# Nanobody mutations at the interface with a bacterial sensory transduction regulator

A binder to this site on the Phascolarctobacterium sensory transduction regulator must cover hydrophobic side chains while satisfying the charged groups and exposed backbone among them, across a surface of helices, strands and a loop. All structures and binding changes here are computational predictions, unconfirmed by measurement.

Target sequence: MMNKKAEVYQKFLEENKINWSDVFEVPKADEVPEESFMHPVVFRSAIGIQGQNLPTMLVIDDSIYVMLQVRVGAGLVKEANKAAVLEHLNALNENYKVFKYYADEAGNIIIESCIPSTDDQFVPQMIHAVIDVIVDHLNSEYPKLMKAVWAE

Starting nanobody: QVQLQESGGGLVQAGGSLTLSCAVSGLTFSRSSMGWFRQAPGKEREFVAAISARLLLTYYTDSVKGRFTISRDNAKNTVFLQMNSLKPEDTAVYYCAAVEKNISLGLNKEDAYDYWGQGTQVTVSS

The predicted pose of the binder on its target:
């Protein structure tokens, strides 16, 4: 069963004629108790920039956390560049308000934003405001980040 | 000077297909969201389809969804509208529109766009 916020968001998409590239409900894993299952719905697309498609994902579930994630690059952080890249990401995190950067264990560079939303106070327009801020950010900062990644 | 130039219009029989093109100059195309609108004689101009600049979201009015496909080629600074299964009610002047930013909400509305082409006539005969 689709969670309440995802149902509201689907109606919002229909009213505004918006089509994500892919939409699916995540099935419950056997080891997850039914009372702990959050009924996540995933909306997927990609951000195209400098010839790359950056996987973009929106997850809405029963929790208050509406999660937006962009994988800026896969496997980009290596021992040789780690200090410089992490310093660059820290500077970006200091200067921008609605999202965070981090590097994961596989060396991927991730942008993540959490939009806190109860069922009663869910505002679908906020998702799109945040998306547009992230795209504008990448228009200006993605080339600089890639220079830091490929420096030495 | 921003210029939008539509092409590919013409006369086609019902059930047929046409591809519209809109060549864009004078703006950064890869950062621009693009739309198609149409106006039949005596009617208000209406939204047809749109595609956002960076995020791969597409937009279609209900009457064309499944029949029309919007696409873009950033190397050619061109947006396309593939129109299949054409009906007489698709007869209209088709306008290309542009705004030099990514917009993920509101591309189905005329006021989202700053620049407009001159239009190309599509006539679907029964």
């Amino acid at each position: 069963m689709m969670n309440k916020k995802a149902e509201v968001y689907q109606k919002f998409l229909e009213e505004n004629k918006i089509n994500w590239s892919d939409v699916f409900e995540v099935p419950k894993a056997d080891e997850v108790p039914e009372e702990s299952f959050m009924h996540p719905v995933v909306f997927r697309s990609a951000i195209g920039i400098q010839g790359q498609n950056l996987p973009t994902m929106l997850v809405i579930d029963d929790s208050i956390y509406v999660m937006l994630q962009v994988r800026v690059g896969a496997g980009l952080v290596k021992e040789a560049n780690k200090a410089a890249v992490l310093e660059h990401l820290n500077a970006l995190n200091e200067n921008y308000k609605v999202f965070k950067y981090y590097a994961d264990e596989a060396g991927n560079i991730i942008i993540e934003s959490c939009i806190p939303s109860t069922d009663d106070q869910f505002v679908p327009q906020m998702i799109h405001a945040v998306i547009d801020v992230i795209v504008d950010h990448l228009n200006s900062e993605y080339p600089k980040l890639m220079k830091a990644v490929w420096a030495e | 000077q921003v210029q939008l130039q539509e092409s590919g219009g013409g006369l086609v029989q019902a059930g047929g297909s046409l591809t519209l093109s809109c060549a864009v100059s004078g703006l950064t195309f890869s950062r621009s969201s693009m739309g198609w609108f149409r106006q039949a004689p005596g009617k208000e101009r209406e939204f047809v389809a749109a595609i956002s600049a960076r995020l791969l979201l597409t937009y279609y009015t209900d009457s064309v969804k499944g029949r029309f496909t919007i696409s873009r080629d950033n190397a050619k600074n061109t947006v396309f509208l593939q129109m299949n299964s054409l009906k007489p009610e698709d007869t209209a002047v088709y306008y290309c529109a542009a705004v030099e930013k990514n917009i993920s909400l509101g591309l189905n509305k005329e006021d989202a766009y700053d620049y407009w082409g001159q239009g190309t006539q599509v006539t679907v005969s029964s």

Numbering is sequential along each chain. Initially, the nanobody's CDR2 lies along target strand S45–G48 and loop K17–W20, while CDR3 meets the target helices bearing F12, H128 and D132. Each design is built on and compared with the baseline, the best design so far.

1. L56->I + L105->R greatly reduces predicted binding. In the baseline, the backbone of CDR2 residue L56 hydrogen-bonds to target S21, S45 and A46, and CDR3 residue L105 rests against target F12, N16, Q125 and H128. The mutant cannot be placed reliably. Branching near the backbone or charge beside an aromatic patch could be responsible, but the effects are not separated.

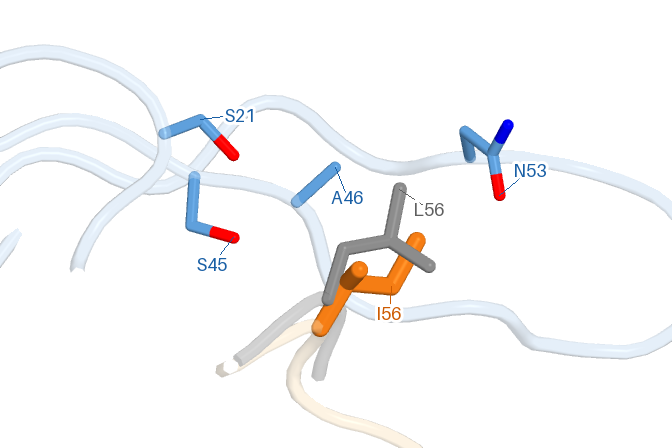
L56->I near target S21, S45 and A46, with the old side chain gray, the new one orange and target residues blue. Dashes in these pictures mark polar contacts in a single prediction; the text counts only contacts that most of the models share.

2. Y59->W is predicted to destabilize the complex severely. The CDR2 tyrosine lies against target K17 and I18, whereas tryptophan yields no dependable binding geometry. Its larger ring may fit this loop poorly.

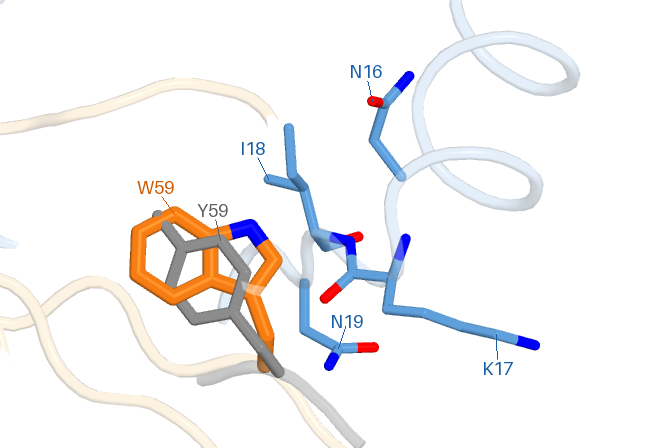
Y59->W beside target N16, K17, I18 and N19.

3. With Y59->L, the nanobody is far less likely to bind, by the model. No convincing arrangement with the target emerges. Leucine remains hydrophobic, so the surface at target K17 and I18 may require tyrosine's flat ring or hydroxyl.

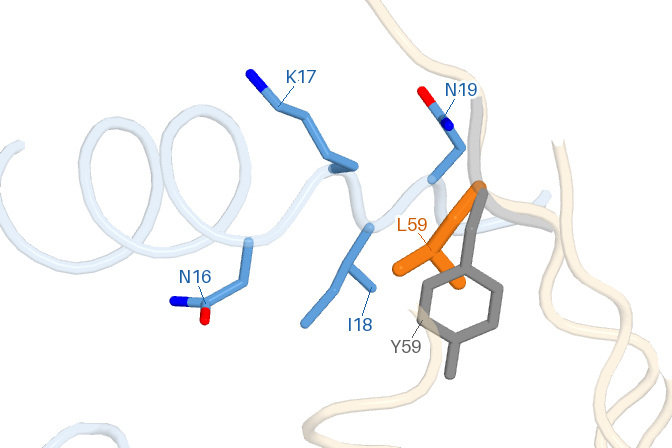
Y59->L laid onto the earlier design's pose, with target N16 through N19.

4. T58->I is expected to reduce affinity sharply. CDR2 residue T58 hydrogen-bonds through its backbone to target N19, and the mutant's placement is uncertain. Isoleucine has the same backbone groups, so any disturbance of that pairing is probably indirect.

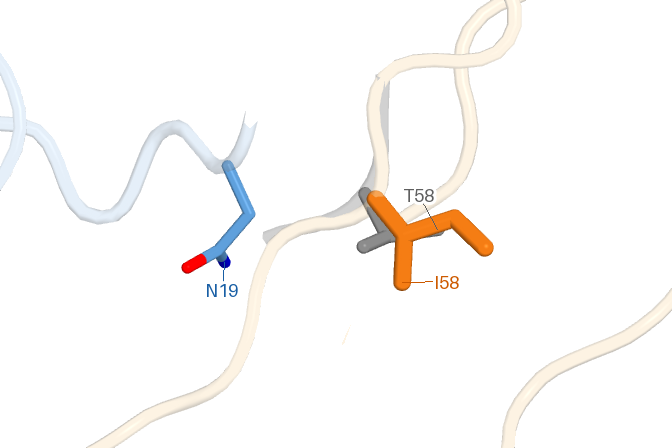
T58->I next to target N19.

5. R31->T + L105->V improves predicted binding, and both mutations enter the baseline. In CDR1, the arginine's hydrogen bond to the backbone of target N139 gives way to a glancing contact. In CDR3, valine retains target F12 and H128 but releases N16 and Q125. A compact side chain may suit this patch, although neither mutation can be credited alone.

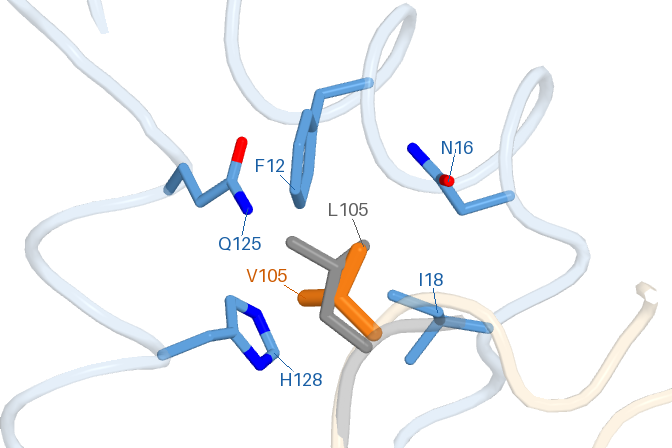
L105->V among target F12, N16, Q125 and H128.

6. R54->S is predicted to stabilize the complex and is carried forward. This CDR2 position keeps its backbone pairing with target G48 and its contact with V135, but loses arginine's hydrogen bonds to G48 and N139 and its contact with I49. Binder L55 shifts from target I47, T56 and I131 to G48, while binder L56 gains packing against target W20 and S45. The smaller residue may let CDR2 settle more comfortably.

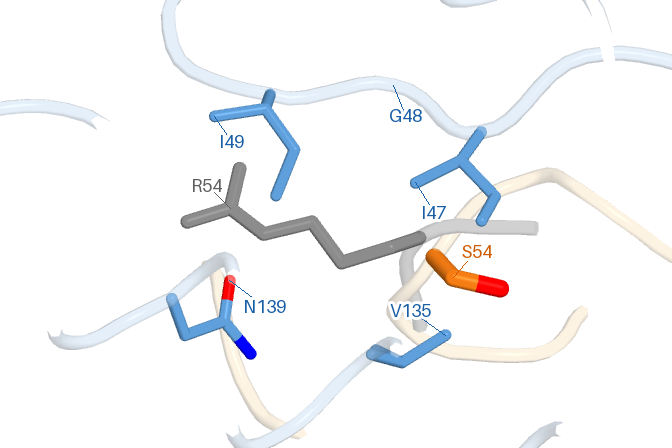
R54->S with target G48, I49, V135 and N139.

7. After L57->G + I103->V, predicted binding is much reduced. CDR2 residue L57 covers target I18 and W20, whereas glycine makes no lasting contact, and binder T58 loses its backbone pairing with target N19. CDR3 position 103 only grazes target D132 before and after. The contacts point toward glycine as the cause without isolating it.

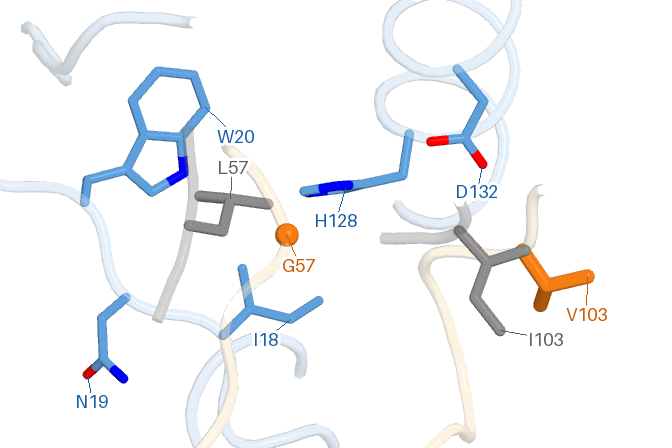
L57->G + I103->V with target I18, W20, H128 and D132.

8. I103->R makes binding much less likely, by the model. Despite its positive charge, arginine forms no salt bridge with target D132 and remains as peripheral as isoleucine. Binder L55, L56 and S104 lose packing against target G48, W20 and H128, respectively, although L56 gains a backbone bond to target A46. The mutated residue's own contacts do not explain the result.

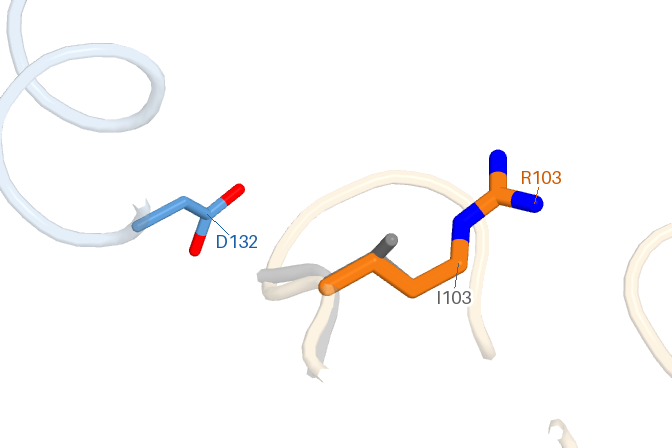
I103->R near target D132.

9. L57->S is expected to reduce affinity substantially. Serine fails to maintain leucine's contacts with target I18 and W20, and binder S54 and L56 lose their backbone hydrogen bonds to target G48 and S45. Hydrophobic bulk here appears to help hold the rest of CDR2 against the strand.

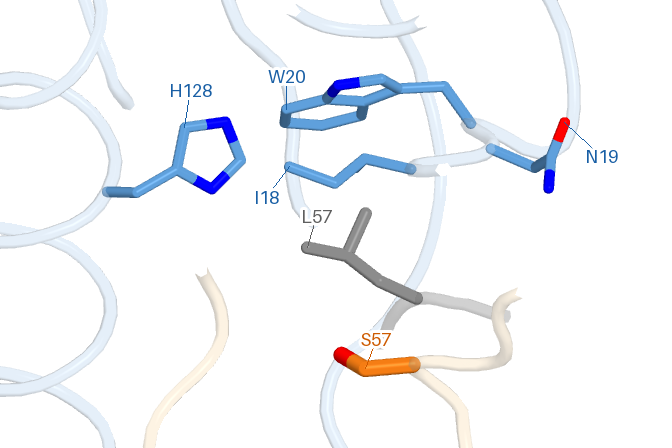
L57->S beside target I18, N19, W20 and H128.

10. Y59->L, now on the baseline carrying T31, S54 and V105, again greatly reduces predicted binding. Tyrosine still rests on target K17 and I18, and the leucine variant again has no reliable orientation. The mutations retained elsewhere evidently do not compensate.

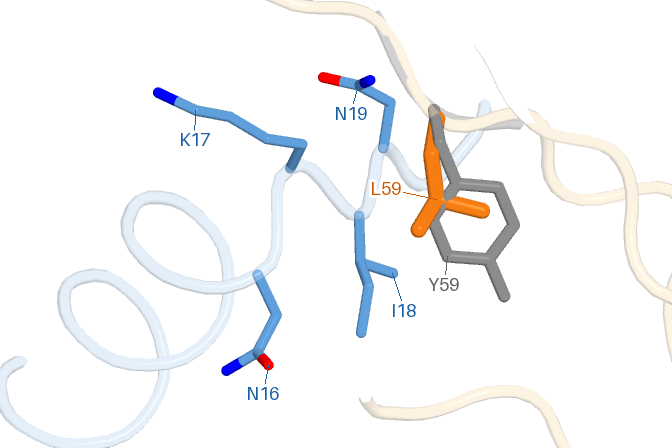
Y59->L with target N16, K17, I18 and N19.

11. L57->F is expected to enhance affinity and joins the baseline. Phenylalanine preserves contact with target I18 and W20 and also reaches H128 and I131. Bridging loop and helix with one hydrophobic ring plausibly outweighs the losses: binder L56 leaves target W20 and I131, and binder Y60 loses a backbone bond to target K17.

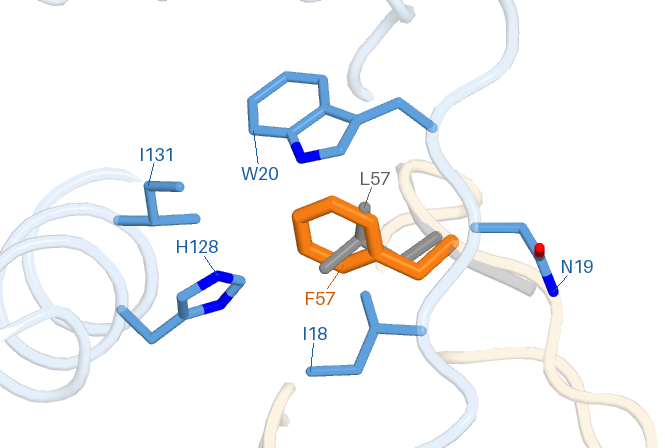
L57->F among target I18, W20, H128 and I131.

12. With V105->F, predicted binding is reduced, so valine stays. The ring keeps target F12 and H128 and adds N16 and Q125. New hydrogen bonds form elsewhere in CDR3, while binder L55 loses target G48. These mostly added contacts do not explain the decline, though bulk against polar side chains may carry a cost.

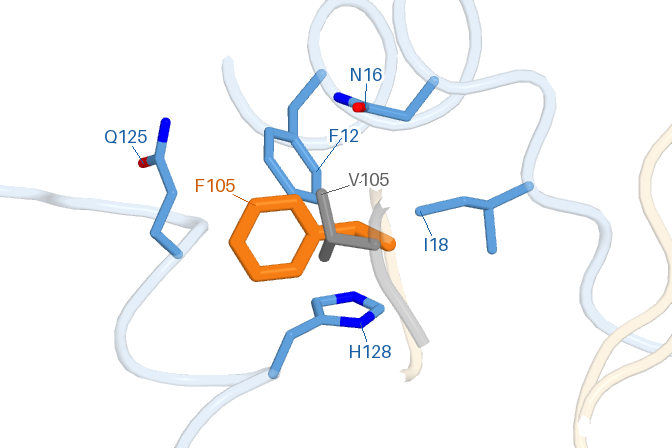
V105->F among target F12, N16, Q125 and H128.

13. S104->V is predicted to destabilize the complex strongly. The CDR3 serine hydrogen-bonds to target H128 and D132, and its backbone also bonds to D132. Valine keeps only the packing against H128. Removing the hydroxyl probably leaves these polar groups less well satisfied, despite a new bond from binder N102 to target D132.

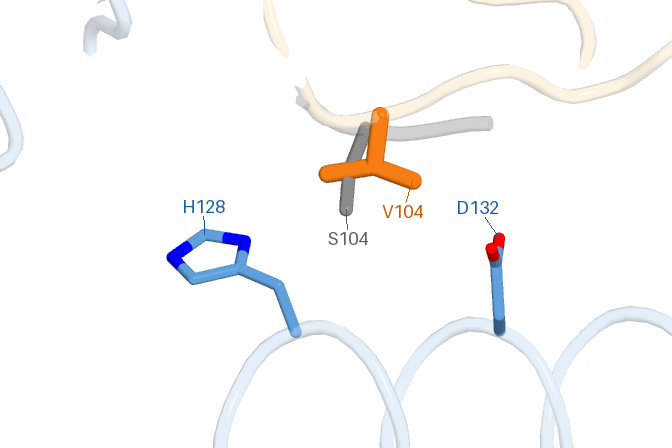
S104->V beside target H128 and D132.

14. F57->N leaves the nanobody far less likely to bind, by the model. The phenyl ring spans target I18, W20, H128 and I131, whereas asparagine gives no well-defined complex. A short polar amide seems a poor match for this largely hydrophobic surface, consistent with the glycine and serine variants.

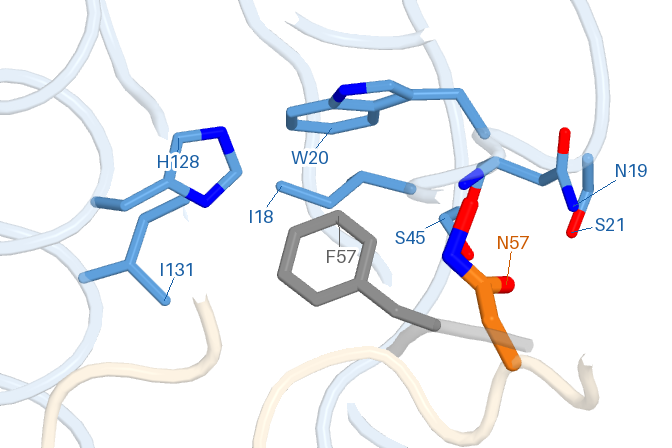
F57->N with target I18, W20, H128 and I131.

15. Y59->W, repeated on the F57 baseline, sharply reduces predicted binding. This time tryptophan retains tyrosine's contacts with target K17 and I18 and adds a hydrogen bond to the N16 backbone. However, binder framework residue F47 loses target K17, and the backbone of binder S104 switches its bond from target D132 to H128. The larger ring may fit only by shifting other parts of the interface.

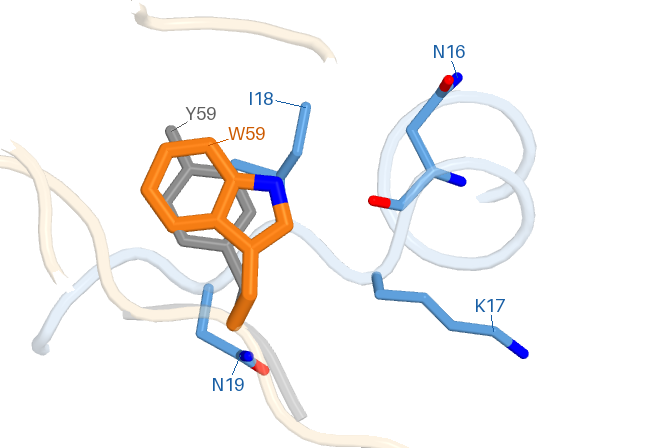
Y59->W near target N16, K17, I18 and N19.

16. Y59->S is expected to cause a large reduction in affinity. The ring that covers target K17 and I18 is gone, and no trustworthy placement results. A hydroxyl on a short side chain apparently cannot replace tyrosine. Together with leucine and tryptophan, this suggests a narrow shape requirement.

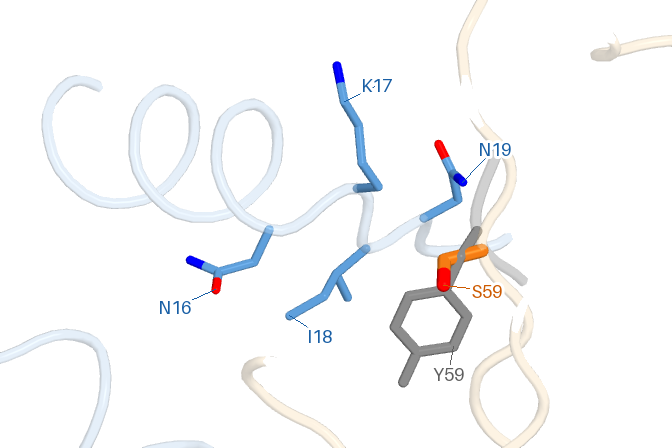
Y59->S beside target N16, K17, I18 and N19.

17. For S104->N, predicted binding is greatly reduced. Asparagine still hydrogen-bonds to target D132 but loses serine's backbone bond to that residue and all contact with target H128, while binder V105 gains target N16. Polarity alone seems insufficient, and serine's small size probably lets it engage both partners.

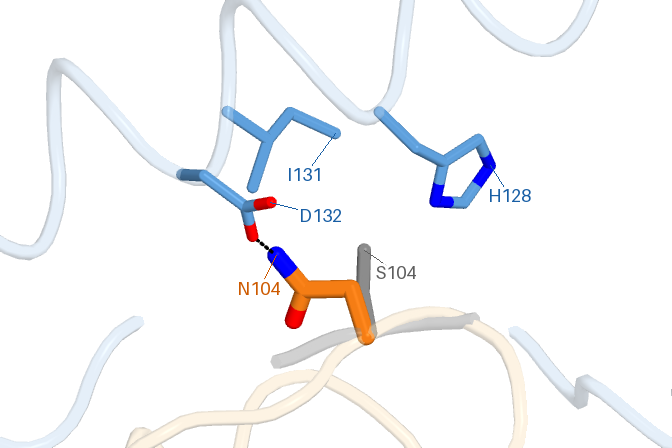
S104->N with target H128, I131 and D132.

The best design overall is design 11, carrying R31->T + R54->S + L57->F + L105->V. Its predicted binding is greatly improved over the starting nanobody, and its interface is modelled with confidence.

Final sequence: QVQLQESGGGLVQAGGSLTLSCAVSGLTFSTSSMGWFRQAPGKEREFVAAISASLLFTYYTDSVKGRFTISRDNAKNTVFLQMNSLKPEDTAVYYCAAVEKNISVGLNKEDAYDYWGQGTQVTVSS

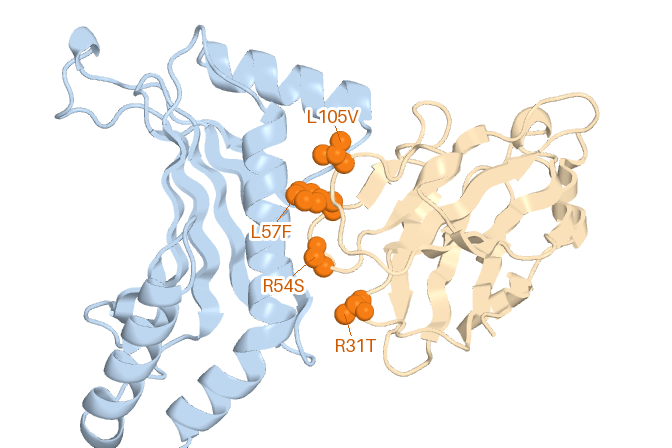
The final complex, with the target pale blue, the binder pale orange and side chains that differ from the start shown as orange spheres.

The predictions favor a binder whose CDR2 backbone, at positions 54, 56 and 58, hydrogen-bonds to target G48, S45 and N19. Serine is preferred over arginine at 54, and threonine over isoleucine at 58. Binder position 57 calls for a large hydrophobic side chain, with phenylalanine linking target I18 and W20 to H128 and I131. Position 59 calls for tyrosine against target K17 and I18. Framework residues F47, D62 and K65 also contact this target loop, but their contributions are untested.

In CDR3, the predictions favor serine at 104 to hydrogen-bond with target H128 and D132, and a compact hydrophobic residue such as valine at 105 against target F12 and H128. They disfavor small or polar residues at binder position 57, tryptophan, leucine or serine at 59, arginine at 103, valine or asparagine at 104, and phenylalanine at 105, even where the substitution adds contacts.